The target was a bacterial chorismate mutase, with this sequence: MAATSIDPVIKHYREQISENDLKILEALNKRVKLVKSLKDYKEAQGLSFYDAAQEDWVVTYLCRANRGPLSNEGLREIYSSILQVVKREAVALGEQSEQ

The starting design was a 74-residue minibinder: NSSSLSPEETKEFAQEIRQGIEILYSKGHHEAAEEFEERIEAIMARAEEMSAEELEEALDDLMEEVYIYMFENN

Computed backbone of the complex, before any changes:
């Protein structure tokens, strides 16, 4: 039996959520590229790239800038994961290029 | 708004800003860190003379400046 349950309101919100998901994906990939470029530049200048204290403090700042509705607890969880994954991916890209 | 910052919340906010300043010191940005430290001290010295809204705005602005400096120079 074909589904007849396409509610126009539900479809409308699902389309907007889907569009936003693609924007999030694009922003994450852009962040990886920017972080890799920064890493490469700092290493060429003899500077350390990684700073755990700075990363933790950035999340604290973002929580202060947060206007909701995402909670600060949710923001901390998501953004800490973003920082960790993007850093790992930027390092991996550099190692692959060298090989 | 103006109802959101208690004296204890203000102290916590100031501590968070000082943590960022300490990071700048640890990375060798001593002149900038000293300037930011003077600014947080000046704000906190006048905190009781400011409305809660003025105090929160001053702290927000300073924290944002520390953040921008950190990202641009670190």
């Amino acid at each position: 039996m074909a589904a007849t349950s396409i509610d126009p309101v539900i479809k409308h919100y699902r389309e907007q959520i889907s569009e936003n998901d693609l924007k999030i994906l694009e922003a994450l990939n852009k962040r990886v590229k920017l972080v890799k470029s920064l890493k490469d530049y700092k290493e060429a200048q003899g500077l350390s790239f990684y700073d755990a204290a700075q990363e933790d403090w950035v999340v604290t700042y973002l929580c202060r800038a947060n206007r909701g509705p995402l909670s600060n607890e949710g923001l901390r969880e998501i953004y800490s994961s973003i920082l960790q994954v993007v850093k790992r991916e930027a390092v991996a890209l550099g190692e692959q290029s060298e090989q | 708004n103006s109802s959101s910052l208690s004296p204890e919340e203000t102290k916590e906010f100031a501590q968070e800003i000082r943590q960022g300043i300490e990071i700048l010191y640890s990375k060798g940005h001593h002149e900038a860190a000293e300037e930011f430290e003077e600014r947080i001290e000046a704000i906190m010295a006048r905190a009781e003379e400011m409305s809660a809204e003025e105090l929160e705005e001053a702290l927000d602005d300073l924290m944002e400046e520390v953040y921008i400096y950190m990202f641009e120079n670190n």

The site lay mostly along one target helix, where Trp57, Val58 and Tyr61 offered a hydrophobic surface between Ala53 and Gln54 at one end and Thr60 and Arg64 at the other. Lys42 and a loop residue, Asp51, lay at the edge. The binder met this surface with its first and third helices and its C-terminal tail.

All the structures and binding effects we will look at were computed, and none is an experimental finding. Each step was compared with the best design so far, which we will call the reference.

## Step 1: M63I and F71L

With M63I and F71L in place, the binder was predicted to roughly match the reference. In the binder's third helix, Met63 had lain against the target's Trp57, Thr60, Tyr61 and Arg64, and the shorter isoleucine kept all but Thr60. Leucine at 71 gave up the phenylalanine's contact with target Val58. Those contacts seemed dispensable, but nothing was gained, so the starting design remained the reference.

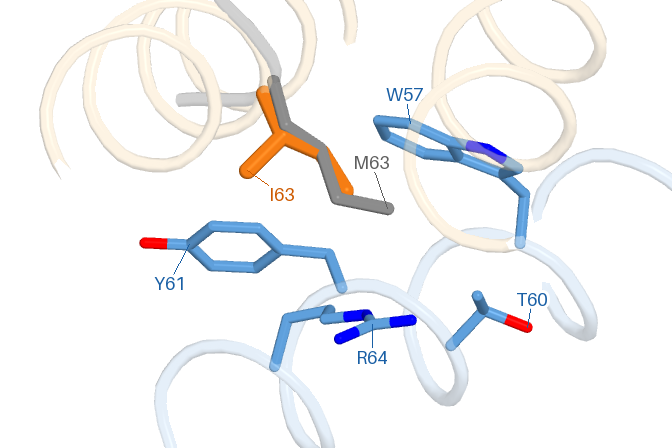
M63I is shown beside Trp57, Thr60, Tyr61 and Arg64, with the old side chain gray, the new one orange and the target's residues blue. Dashes in these pictures mark polar contacts in a single prediction; the text follows the consensus of the predictions, so the two can differ.

## Step 2: A52G and E64H

Given A52G and E64H, the binder was expected to bind much as before. Position 52, in the third helix, made no lasting contact with the target as either residue. Further along, Glu64 had rested against target Tyr61, and histidine formed a hydrogen bond to it. The new bond brought no net gain in this pairing, and neither edit was kept.

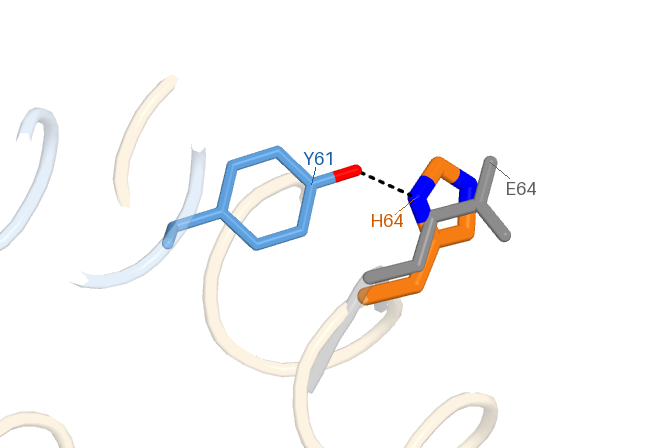
E64H is shown with the target's Tyr61.

## Step 3: E64H and F71M

Swapping in E64H and F71M left a stronger predicted binder. His64 again hydrogen-bonded to target Tyr61, while Met71 only grazed Gln54 and Val58, where phenylalanine had packed against Val58.

Why the difference from step 2? Perhaps the flexible methionine helped, or perhaps the glycine, a poor helix former, had masked a benefit from histidine. Neither edit was tested alone, so the credit went to the pair, which became part of the reference.

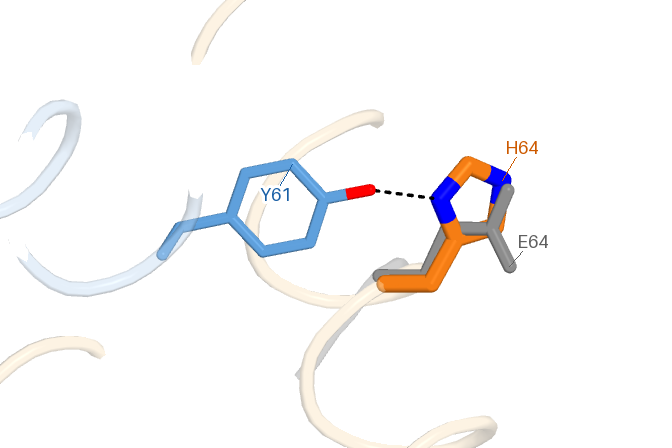
E64H is drawn next to Tyr61 of the target.

## Step 4: F13P and M70L

In terms of predicted binding, F13P with M70L was a large step backward. Yet the partners were unchanged: binder residue 13 still lay against target Arg64, and residue 70 against Gln54 and Trp57. Proline lacks the backbone NH that a helix needs, so distortion of the first helix was a plausible cause. The pair was discarded.

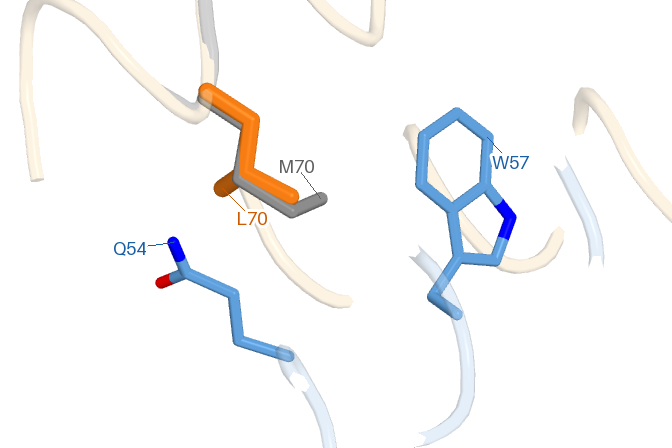
M70L is shown with the target's Gln54 and Trp57.

## Step 5: H64E and M71N

For H64E and M71N, the bottom line was poorer predicted binding. Restoring the binder's glutamate traded the hydrogen bond to target Tyr61 for simple packing. The short, polar Asn71 brushed Gln54 but no longer reached the hydrophobic Val58. Either loss could have mattered, and the reference kept His64 and Met71.

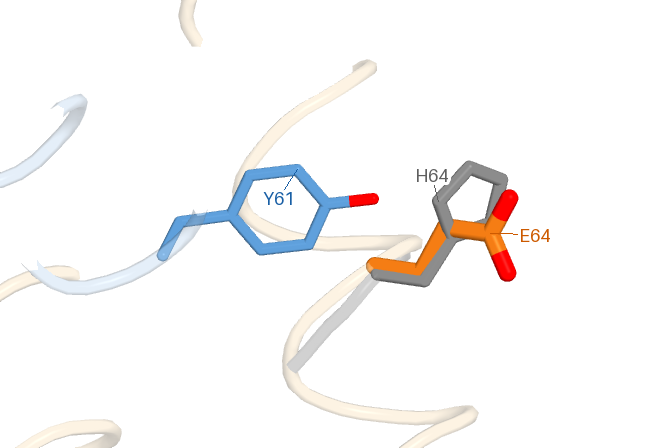
H64E is shown beside the target's Tyr61.

## Step 6: E9M and E16S

Relative to the reference, E9M and E16S made a poorer binder in the prediction. Both sat in the first helix. Glu16 had packed on target Thr60 and formed a salt bridge with Arg64; serine, short and uncharged, lost both and kept only a backbone hydrogen bond with Trp57. Met9 lost the glutamate's faint contact with Arg64. The salt bridge looked like the more serious loss, and both edits were dropped.

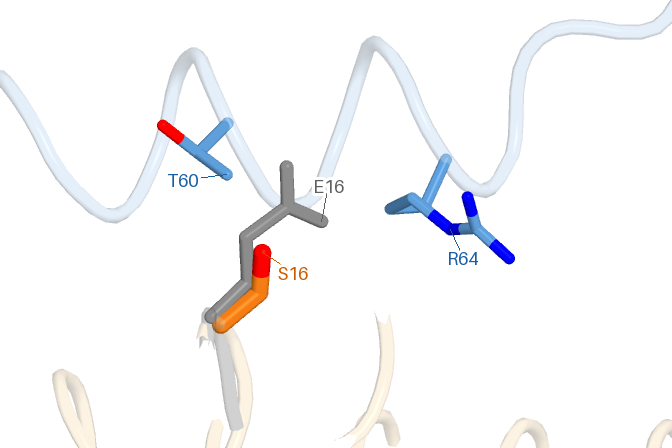
E16S is shown with the target's Thr60 and Arg64.

## Step 7: G20S and M63F

With G20S and M63F in place, the binder was predicted to fall far short of the reference. No reliable bound arrangement emerged, so we had no new contacts to read. The binder's Gly20, in the first helix, had just touched target Trp57, and Met63 had fitted among Trp57, Thr60, Tyr61 and Arg64. Both replacements added bulk near the tryptophan, which suggested crowding. The reference stood.

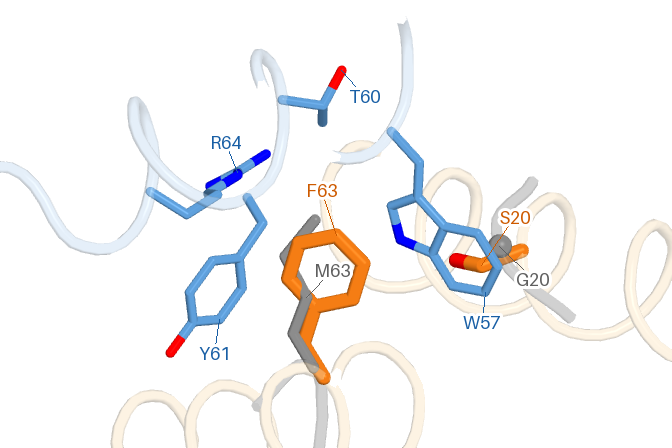
M63F and G20S are shown with the target's Trp57, Thr60, Tyr61 and Arg64.

## Step 8: I23N and Y67A

Given I23N and Y67A, the binder was expected to bind far worse. Ile23, in the first helix, had packed against target Ala53 and Trp57, whereas asparagine only skimmed those residues and Gln54. In the third helix, alanine stayed against Trp57 and Tyr61 but lost the tyrosine's reach to Val58. The binder's Gln19 settled onto Trp57, apparently too little to replace so much hydrophobic surface. Neither edit survived.

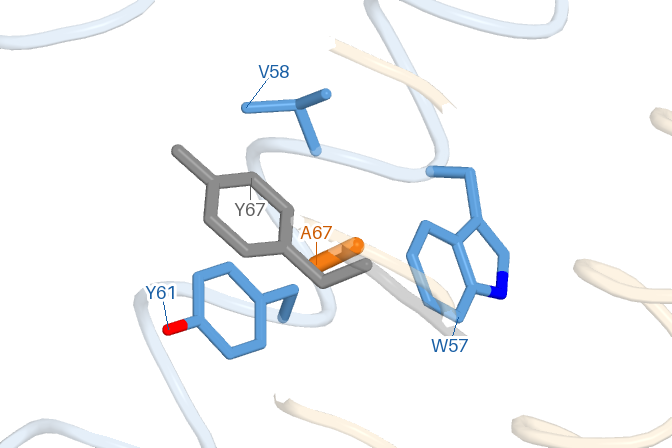
Y67A is shown against the target's Trp57, Val58 and Tyr61.

## Step 9: E12V and V66E

Swapping in E12V and V66E left predicted binding about where it was. Binder residue 12 barely reached target Arg64 either way. Glu66 packed on Trp57 as valine had, and the binder's His64 added packing against Tyr61. Glutamate may have been tolerated because its methylene groups could meet the ring while its charge faced water. The reference was unchanged.

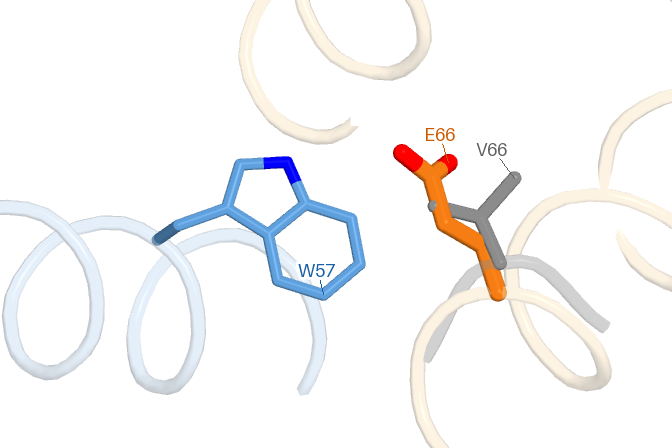
V66E is shown beside the target's Trp57.

## Step 10: H64G and M71H

In terms of modelled binding, H64G with M71H was a major setback. Glycine gave up the hydrogen bond to target Tyr61 and scarcely touched it, while His71 lost the methionine's light contacts with Gln54 and Val58. The glycine may also have loosened the binder's third helix. Both edits were rejected.

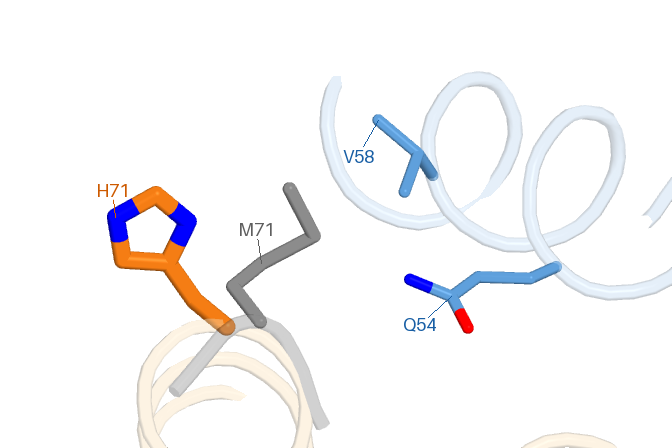
M71H is shown with the target's Gln54 and Val58.

## Step 11: F13M and Y67F

For F13M and Y67F, the prediction came down to poorer binding. Met13 still packed on target Arg64, and Phe67 on Trp57, Val58 and Tyr61, so the contacts did not explain it. An aromatic ring at 13 may suit the arginine's flat guanidinium group, or the hydroxyl at 67 may have mattered. The reference kept both original residues.

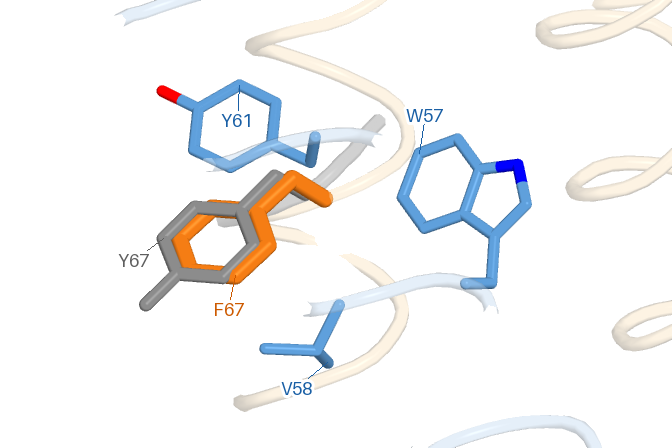
Y67F is shown among the target's Trp57, Val58 and Tyr61.

## Step 12: L5I and E12L

Relative to the reference, L5I and E12L made a roughly equivalent predicted binder. Position 5, in the binder's opening loop, had no stable target contact before or after. Leu12 grazed target Arg64, as glutamate and valine had, suggesting that this peripheral position did not need a negative charge. Neither edit was adopted.

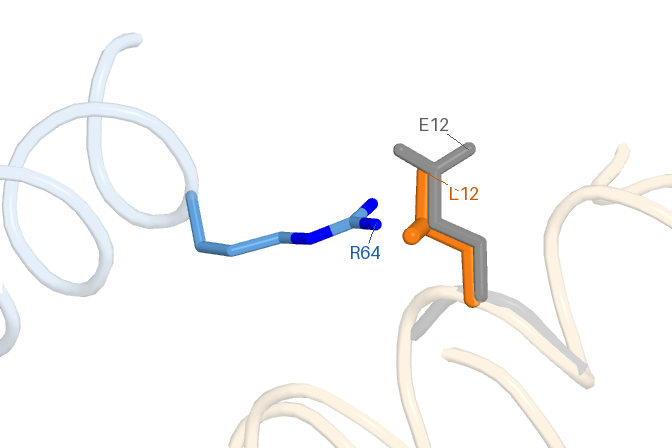
E12L is shown near the target's Arg64.

## Step 13: G20Y and I23E

With G20Y and I23E in place, the binder was predicted to underperform the reference badly, and it could not be placed on the target with confidence. Tyrosine put a large ring where glycine had lain close to target Trp57. Glutamate put a charge where isoleucine had covered Ala53 and Trp57. Crowding or a buried charge could have been responsible, echoing steps 7 and 8. The pair was set aside.

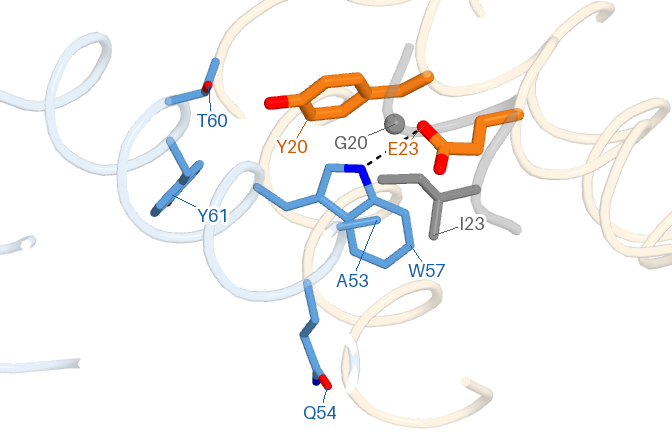
I23E and G20Y are shown with the target's Ala53, Gln54, Trp57, Thr60 and Tyr61.

## Step 14: I23L and M70L

Given I23L and M70L, the binder was expected to bind about as well as before. Leu23 kept the packing on target Ala53 and Trp57 and extended it to Gln54, which the binder's Lys27 now also packed against and hydrogen-bonded to. Leu70 retained Gln54 and Trp57.

The reference stayed put, but we learned two things. Position 23 accepted another aliphatic side chain, and the tolerance of Leu70 pointed to proline as the likely trouble in step 4.

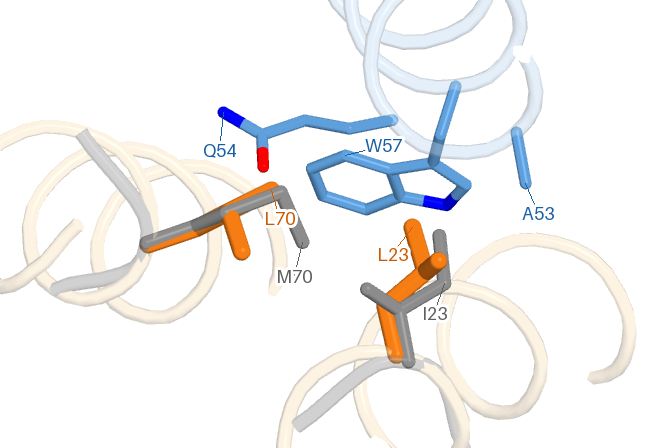
I23L and M70L are shown with the target's Ala53, Gln54 and Trp57.

## Step 15: H64M and Y67I

Swapping in H64M and Y67I left a much weaker predicted binder, with no dependable binding geometry. Methionine was ill suited to replace the histidine's hydrogen bond to target Tyr61. Isoleucine, branched near the backbone, probably could not span Trp57, Val58 and Tyr61 as the binder's tyrosine had. Neither edit was carried forward.

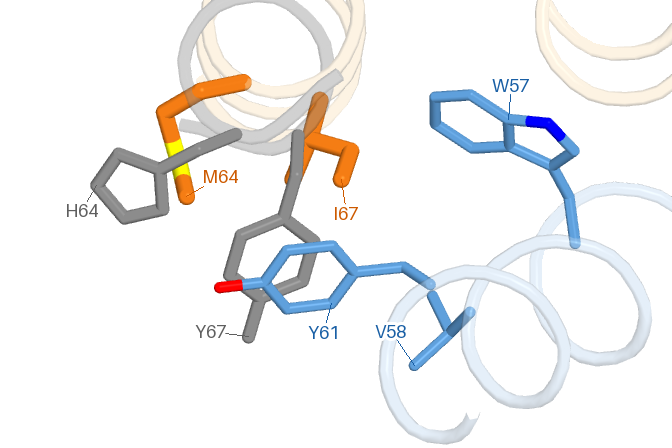
Y67I and H64M are shown with the target's Trp57, Val58 and Tyr61.

## Step 16: K27Y and D60F

In terms of predicted binding, K27Y with D60F was an improvement. In the first helix, Lys27 had formed a salt bridge with target Asp51; tyrosine both hydrogen-bonded to that residue and packed against it. In the third helix, the binder's Asp60 had hardly reached target Arg64, whereas phenylalanine lay against Tyr61, Arg64 and Ala65. The binder's Ile23 also gained packing on Gln54, and Met71 settled onto Gln54 and Val58.

The rings seemed to enlarge the interface at opposite ends, though their contributions could not be separated. Both joined the reference.

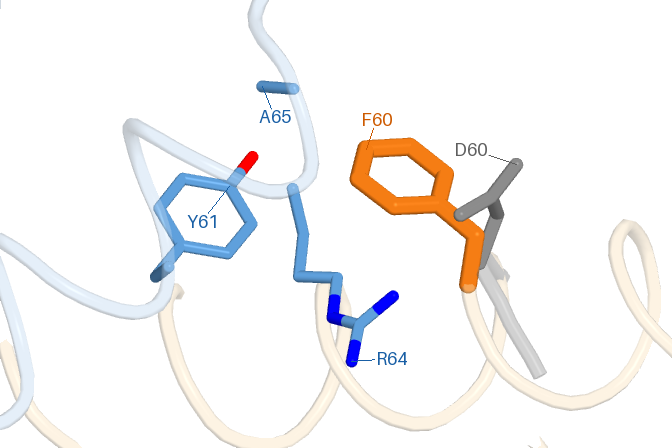
D60F is shown with the target's Tyr61, Arg64 and Ala65.

## Step 17: E9R and Q19D

For E9R and Q19D, the bottom line was essentially unchanged predicted binding. Arg9 lost the slight contact with target Arg64, and Asp19 brushed Trp57 as glutamine had. Neither edit was kept, but the tolerance at position 9 strengthened the suspicion that E16S had caused the loss in step 6.

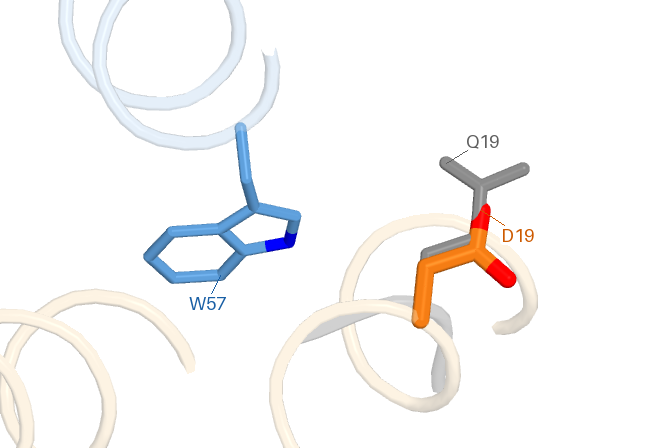
Q19D is shown near the target's Trp57.

## Step 18: S4G and K11E

Relative to the reference, S4G and K11E made a comparable binder in the prediction. Neither position, in the opening loop and first helix respectively, held a steady contact with the target before or after. That probably explained why even a charge reversal passed unnoticed, and the reference was retained.

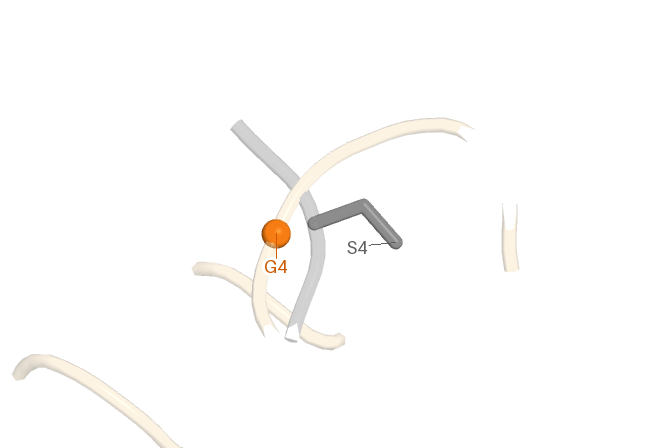
S4G is shown with no target residue close enough to be drawn.

## The final design and what the target wants

The best design came from step 16 and carried K27Y, D60F, E64H and F71M. It was predicted to bind far better than the starting design, with a confidently modelled interface.

Its sequence was: NSSSLSPEETKEFAQEIRQGIEILYSYGHHEAAEEFEERIEAIMARAEEMSAEELEEALFDLMHEVYIYMMENN

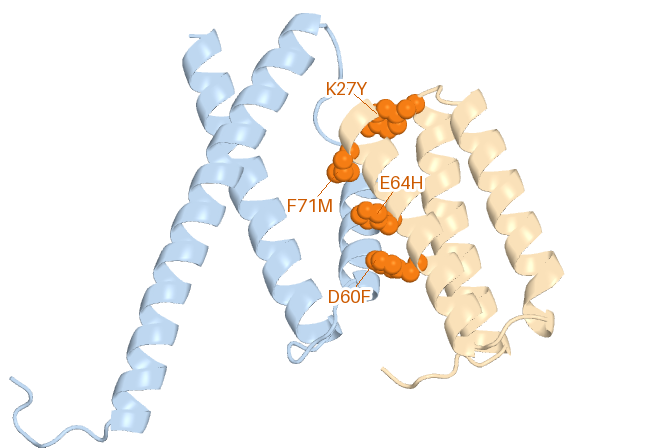
The final complex is shown with the target pale blue, the binder pale orange and the side chains that differ from the start as orange spheres.

So what did the predictions favor? At the center, they favored hydrophobic cover for the target's Trp57, Val58 and Tyr61. On the binder, that meant isoleucine or leucine at 23, methionine or isoleucine at 63, tyrosine at 67 and methionine or leucine at 70, with glycine leaving room at 20.

Around that core, they favored keeping the binder's Glu16 and Phe13 against target Arg64, and pairing His64, a hydrogen-bond partner for Tyr61, with Met71 near Gln54 and Val58. They also favored the aromatic pair of Tyr27, against target Asp51, and Phe60, against Tyr61, Arg64 and Ala65. The binder's Asn74 hydrogen-bonded to target Lys42 and Gln54, but was never varied.

Since edits came in pairs, the warnings remained inferences. The predictions argued against proline in the first helix, added bulk at binder positions 20 and 63, polar side chains at 23, a short uncharged one at 16, glycine at 64 and loss of the tyrosine at 67.